Side-chain swaps in a minibinder against TsaE

The target was TsaE from Gammaproteobacteria, a protein involved in making the tRNA modification threonylcarbamoyladenosine. The site comprised an exposed strand near its C-terminus, the adjacent N-terminal helix and a short C-terminal stretch. All structures and binding outcomes described here were computed, and none was measured.

Target sequence: MQALGARLARALQAPPAGGCIIYLHGELGAGKTTLVRAILQGLGVSGRIKSPTYTLVEPYALPGGAMAYHFDLYRLADPEELEFLGVRDYFAADALALVEWPERGEGVLPAADVHIHIRYAEGGEGREVLLTPVAGGRHAWLATV

Starting binder, 68 residues: SNPLELRFREEKDAKGDTVYTLIYVDADGNTQEQTKTIDKDDKDVTEITFEFTDPDGNELTLDLPLPQ

In silico complex, binder last:
């Protein structure tokens, strides 16, 4: 997870820089938050990186002035709560959004640029990560790997 | 033919070495798999490199930075 998170962070910093909406899928404990932490650390976020399970969203200031937002929608009762939080500001064109449990916000969340599926590797405690770019999404940075 | 889908696997083997696997679909439509194993005691390796051809025939390099 650490190596993959560092690689994704490097790619997200490559010119031209831009925003991206990333949905993270996987069962509880599969490694979604671990990957998010690795990405944020690779982007230069210092200090404590905590899961926003109860707060729904945690903002992070990136070097260079852009914002990253970590969403954990596991406890979201009603997707329309996201509208009252002003989610359109969090999905600004230059922001990075990392969304865990995106199905809880169905109908309100904007379309993802990339889907990330995390599962346990067969027969062990290893992990498999599938990166699925969305047609028309902002994922040219994946091709620069 | 076209999403650049990449499947990545990370696991530990019985020795405690880390095994990285890249799974992808090549230009002929065949699923390919490349595996790199990093000795748990080898501190000199700072990244691993996968070289592959995507479904469109482009040659790509994935440099995976290892934790320090």
């Amino acid at each position: 997870m650490q190596a993959l998170g560092a690689r994704l962070a490097r790619a997200l910093q490559a010119p031209p820089a831009g925003g991206c909406i990333i949905y993270l899928h996987g069962e509880l404990g599969a490694g979604k938050t671990t990957l998010v932490r690795a990405i944020l650390q690779g982007l230069g976020v210092s200090g404590r990186i905590k899961s926003p399970t109860y707060t729904l969203v945690e903002p992070y200031a990136l070097p260079g002035g852009a914002m990253a937002y970590h969403f954990d929608l596991y406890r979201l009762a009603d997707p329309e709560e996201l509208e009252f939080l002003g989610v359109r500001d969090y999905f600004a064109a230059d922001a990075l959004a990392l969304v865990e449990w995106p199905e809880r916000g169905e109908g309100v969340l904007p379309a993802a640029d990339v889907h990330i599926h995390i599962r346990y590797a067969e027969g062990g405690e290893g992990r498999e990560v599938l990166l699925t770019p969305v047609a028309g999404g902002r994922h040219a940075w994946l091709a620069t790997v | 033919s076209n999403p650049l889908e990449l499947r990545f696997r990370e696991e530990k083997d019985a020795k405690g070495d880390t095994v990285y696997t890249l799974i992808y679909v090549d230009a002929d439509g065949n699923t390919q798999e490349q595996t790199k194993t990093i000795d748990k005691d080898d501190k000199d390796v700072t990244e691993i490199t996968f070289e592959f051809t995507d479904p469109d025939g482009n040659e790509l390099t994935l440099d995976l930075p290892l934790p320090q």

In the starting model, the binder's first strand paired with target R127–L131 through backbone hydrogen bonds, while its fifth strand lay against the N-terminal helix. Each step was compared with the reference, the best design up to that point. All swaps refer to the binder.

Step 1 introduced L4K+R7I+D63P. Binder L4 had grazed the region around target P133, binder R7 had rested on target E128 and L130, and the D63 backbone had hydrogen-bonded to target R7. Predicted affinity increased greatly, and the variant became the reference. I7 kept the packing without placing a positive charge near target R119, which may have relieved repulsion; isoleucine also suits strands. K4 remained marginal, P63 kept the backbone bond and binder N2 gained a hydrogen bond to target H139, so no single swap could be credited.

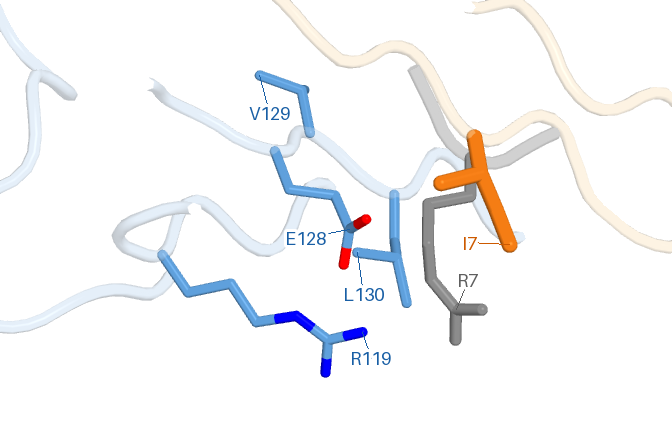
R7I beside target R119, E128 and L130, with the old side chain gray, the new one orange and target residues blue. Here and below, any dashes link polar atoms that lie close in one sampled model; the text counts only contacts that most of the models share.

Step 2 tested P3F+R9M+L60F. P3 and L60 had only brushed the target, whereas R9 had packed on target A121 and formed a salt bridge with E128. Predicted affinity decreased. F3 gained packing on target P133 and L142, but neutral M9 could not form the bridge, F60 found no lasting contact and N2 left target H139. These losses probably outweighed the gain.

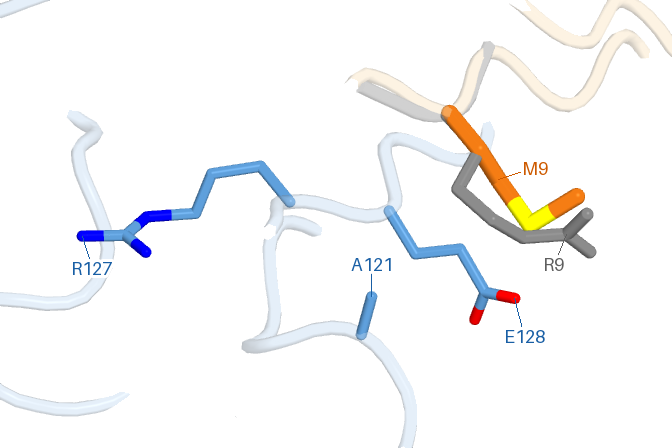
R9M with target A121, R127 and E128.

In step 3, N2Y+P3L+R9N altered the hydrogen-bonding partner of target H139, the proline near target P133 and the arginine paired with target E128. A large decrease in predicted affinity followed, and no reliable complex was obtained. Short, uncharged asparagine could not have replaced the salt bridge, although the loop swaps may also have mattered.

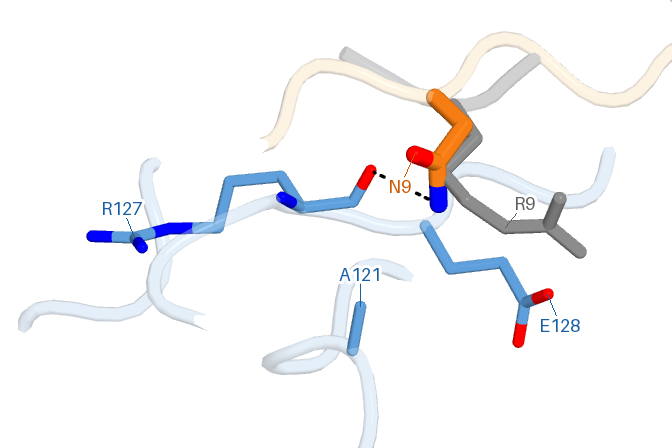
R9N near target A121, R127 and E128.

Step 4, L6V+L62V, shortened leucines that had packed on target L131 and L142 and on target R7, respectively. Predicted affinity was essentially unchanged, and the reference was kept. V6 retained its backbone pairing and packing with target L131, and both valines reached target V145, suggesting that smaller hydrophobic residues could serve here.

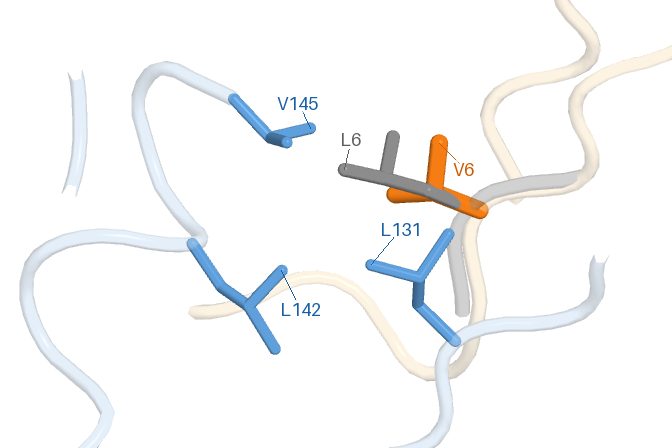
L6V among target L131, L142 and V145.

Step 5 combined E5S+E11W. E5 had lightly touched target L130–P133, and E11 had packed on target A121. Predicted affinity increased, making this the new reference. S5 stayed peripheral, W11 only skimmed target G126 and R9 lost its contact with target A121. The contacts did not explain the gain, though removing two negative charges may have contributed.

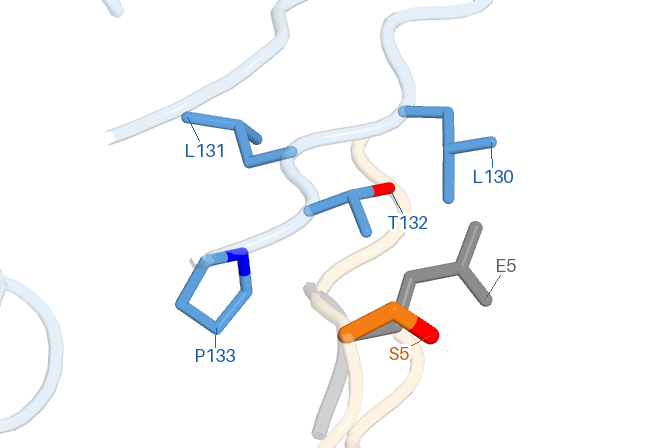
E5S alongside target L130–P133.

In step 6, R9L+Y20K replaced the salt-bridge partner of target E128 and a tyrosine resting on target A3. Predicted affinity decreased sharply, leaving the binder's placement uncertain. Leucine offered the glutamate no countercharge, and lysine probably suited the small nonpolar alanine poorly.

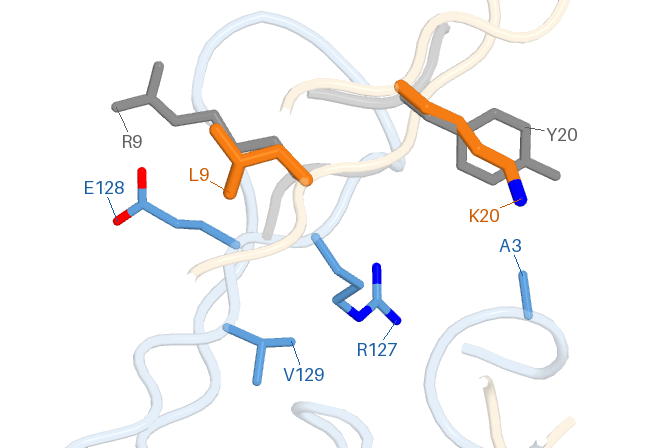
R9L+Y20K overlaid on the reference pose, with target A3 and R127–V129.

Step 7 made F8Y+P63K. F8 had packed on target L4 and V129, while P63 had touched target V145 and hydrogen-bonded to target R7 through its backbone. Predicted affinity stayed about level, and neither swap was kept. Y8 reproduced the phenylalanine's contacts, consistent with their shared ring. K63 merely brushed target R7, and binder Y20 and L62 lost some packing, apparently at little net cost.

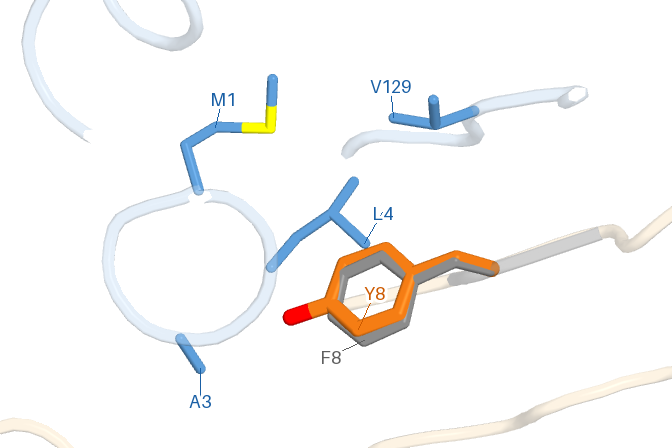
F8Y with target M1, A3, L4 and V129.

Step 8 applied E10D+E47I+L62I. E10 had hydrogen-bonded to the backbones of target M1 and R127, E47 had formed a salt bridge with target R10, and L62 had packed on target R7 and A143. The decrease in predicted affinity was large. D10 preserved both bonds, but I47 gave up the bridge and I62 lost target A143, making those two swaps the likelier causes.

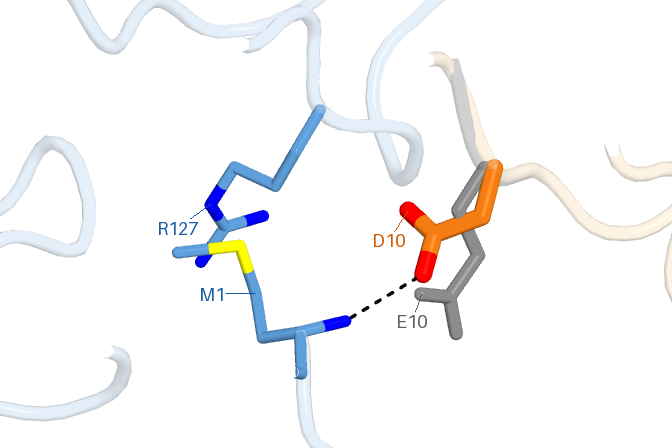
E10D next to target M1 and R127.

Step 9, I7L+P63F, changed the isoleucine lying across target E128 and L130 and the proline beside target R7 and V145. Predicted affinity decreased steeply, with no dependable binding mode. Leucine favors strands less than isoleucine does, and phenylalanine may have crowded the helix, but the two effects could not be separated.

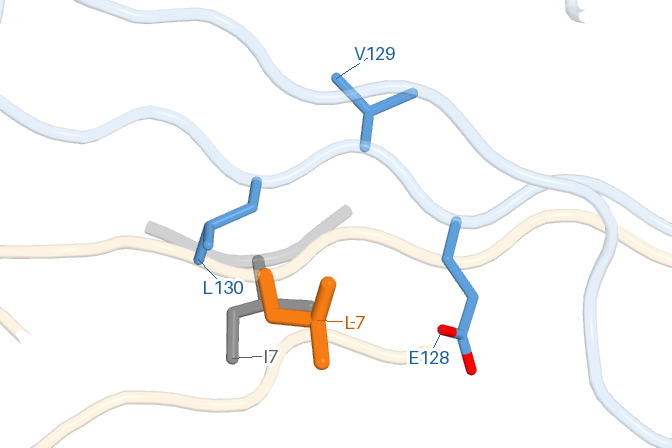
I7L near target E128, V129 and L130.

In step 10, I7R+E47D restored the original arginine over target E128 and L130 and shortened the acid paired with target R10. Here predicted affinity decreased markedly. Binder R7 formed a salt bridge with target E128 but again approached the like charge of R119. D47 made no steady contact, presumably lacking the reach, and binder Y20 and L62 lost their packing.

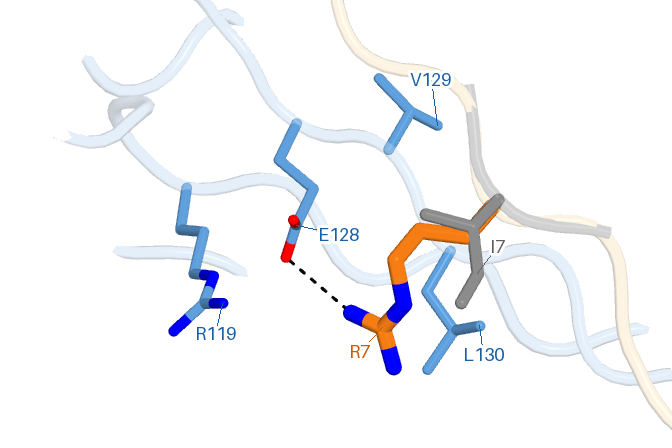
I7R with target R119, E128 and L130.

Step 11 introduced L6G+F8K at two residues that had paired with the target strand and packed on its L131 and V129. Predicted affinity decreased heavily, and the complex could not be modelled with confidence. Glycine probably loosened the strand, while lysine would have brought a charge to a hydrophobic patch.

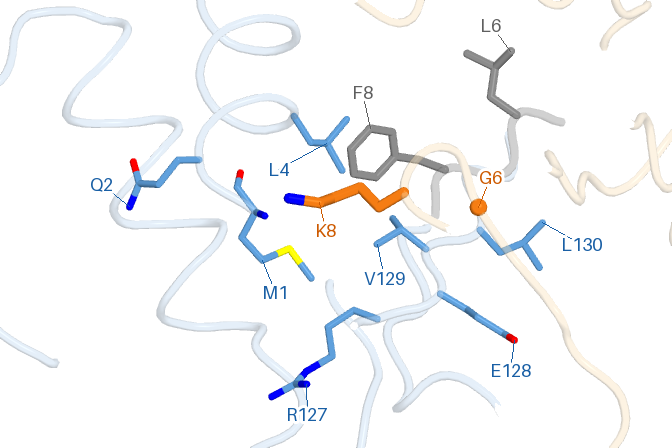
L6G+F8K with target M1, L4 and R127–L130.

Step 12 paired F8Y+P65A, changing the ring on target L4 and V129 and a proline that had packed on target A6, R7 and R10. The result was a decrease in predicted affinity. Y8 held its contacts, but A65 only grazed target A3, and the salt bridge from binder E47 disappeared. Since tyrosine had been tolerated in step 7, the missing proline was the more probable cause.

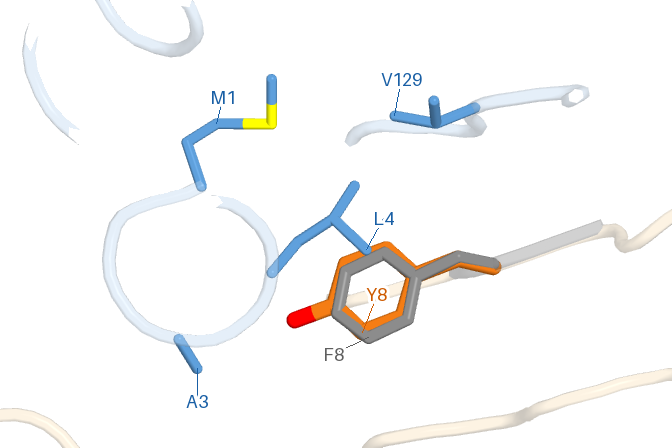
F8Y beside target M1, A3, L4 and V129.

Step 13 tested K4A+R9L+Y20W. K4 had been in slight contact with target T132 and P133, R9 had paired with target E128, and Y20 had lain on target A3. Predicted affinity decreased substantially, and no convincing arrangement emerged. R9L was shared with step 6, again suggesting a need for the salt bridge, although the bulk of W20 could have contributed.

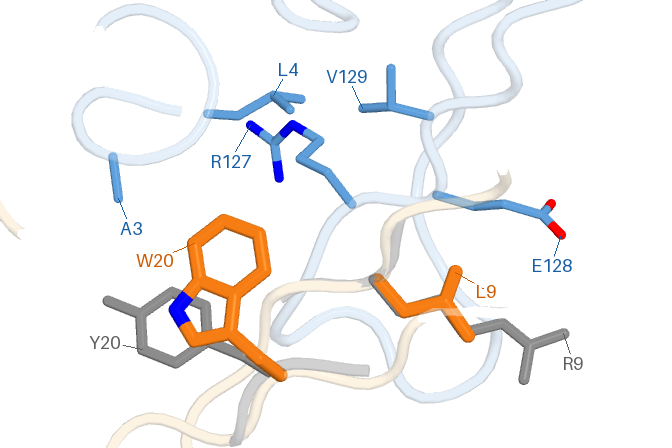
R9L+Y20W near target A3, L4 and R127–V129.

Step 14 combined P3I+F8Y. P3 had made only glancing contact with target P133 and A143, and F8 had packed on target L4 and V129. Predicted affinity increased, and the variant took over as the reference. I3 packed on target P133, L142 and A143, and binder L60 also settled on A143, though Y20 left target A3. With Y8 making the same contacts as before, better coverage of this nonpolar patch was the likely explanation.

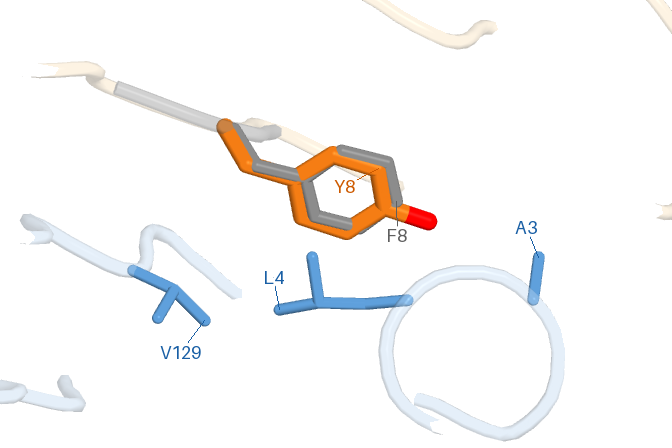
F8Y with target A3, L4 and V129.

In step 15, I3V+Y8T reduced the side chains covering target P133, L142 and A143 and target L4 and V129. There was a large decrease in predicted affinity, and the binder had no well-defined position. Threonine was probably too small and polar to replace the ring, and valine may have weakened the other patch.

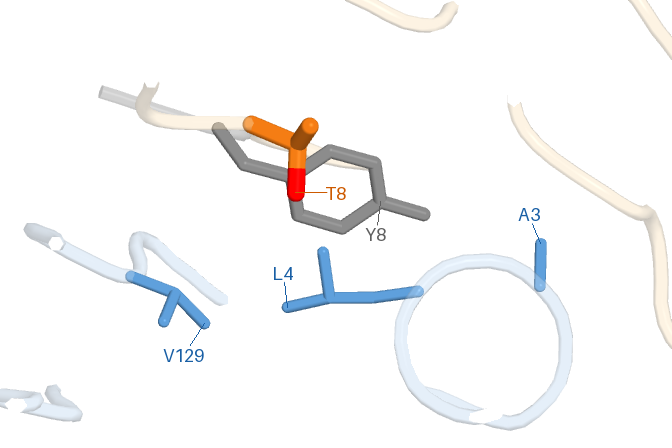
Y8T overlaid on the reference pose, with target A3, L4 and V129.

Step 16 made R9Q+E10R, replacing the partner of target E128 and the glutamate bonded to target M1 and R127. Predicted affinity decreased strongly, with no trustworthy model of the complex. Glutamine lacked the charge for a salt bridge, and arginine could not have accepted a side-chain hydrogen bond from M1 as glutamate presumably did.

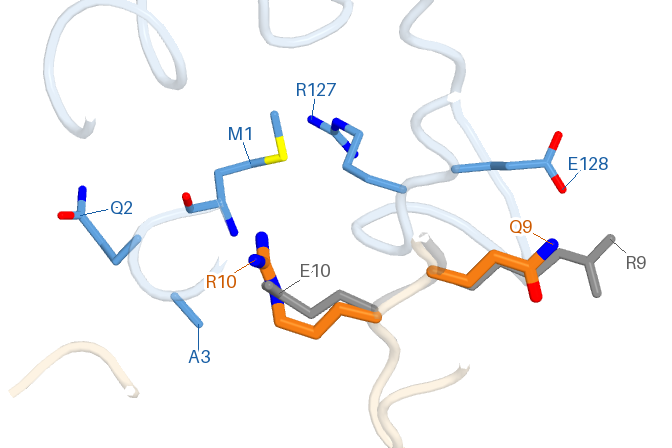
R9Q+E10R overlaid on the reference pose, with target M1–A3, R127 and E128.

Step 17 applied S5F+I7F+L62Q. S5 had skirted target L130–P133, I7 had packed on target E128 and L130, and L62 on target R7 and A143. A steep decrease in predicted affinity resulted, and the docking became uncertain. Two added rings may have disturbed the strand pairing, while glutamine removed a hydrophobic side chain.

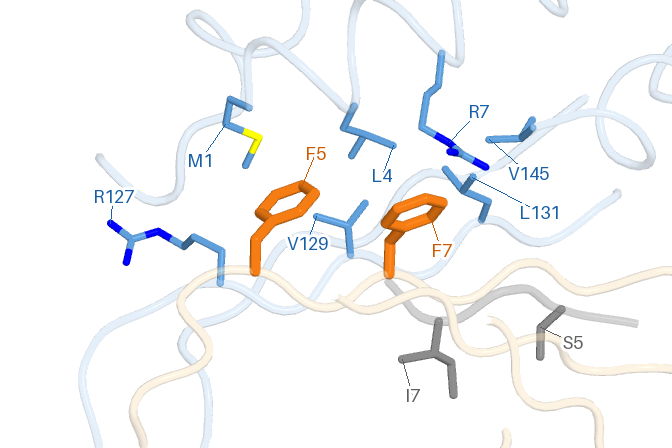
S5F+I7F with target M1, L4, R7, R127, V129, L131 and V145.

In step 18, S5D+R9G altered the serine near target L130–P133 and the arginine bridging to target E128. Predicted affinity decreased greatly, and no binding geometry was well supported. Besides removing the bridge, the swaps put two poor strand formers into the pairing strand, which may have destabilized it.

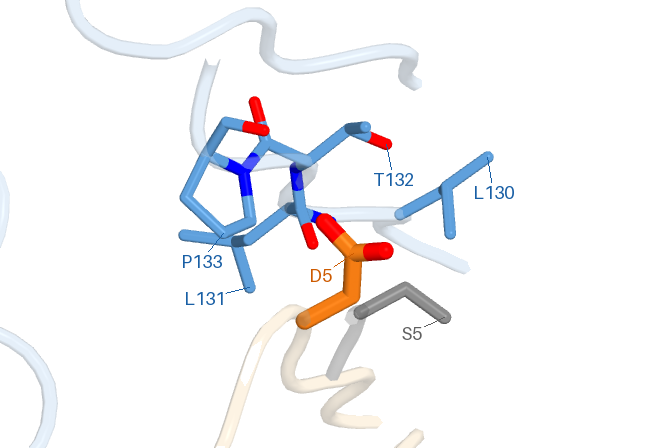
S5D overlaid on the reference pose, with target L130–P133.

The best design overall came from step 14 and carried P3I+L4K+E5S+R7I+F8Y+E11W+D63P. Its predicted affinity was far above that of the starting binder, and its interface was modelled with confidence.

Final binder: SNIKSLIYREWKDAKGDTVYTLIYVDADGNTQEQTKTIDKDDKDVTEITFEFTDPDGNELTLPLPLPQ

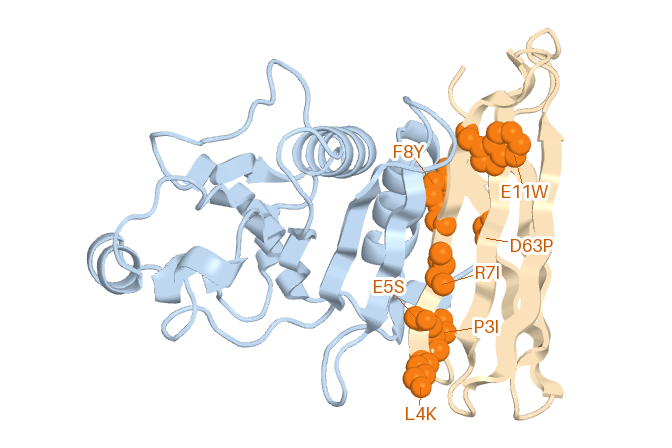
The final complex, with the target pale blue, the binder pale orange and side chains that differ from the start as orange spheres.

Although no swap was tested alone, the predictions favored a binder strand paired with target R127–L131 and carrying a hydrophobic residue at position 6, isoleucine at 7 and phenylalanine or tyrosine at 8. Isoleucine at binder position 3 suited the patch formed by target P133, L142 and A143. The favored polar anchors were binder R9 for target E128, an acid at 10 for the target M1 backbone, and full-length glutamate at 47 for target R10. Along the fifth strand, leucine or valine at 62, together with L64 and P65, covered the target helix. The predictions argued against giving up either salt bridge, placing a positive charge at binder position 7 near target R119, putting glycine in the pairing strand, or losing the ring at 8 or the proline at 65.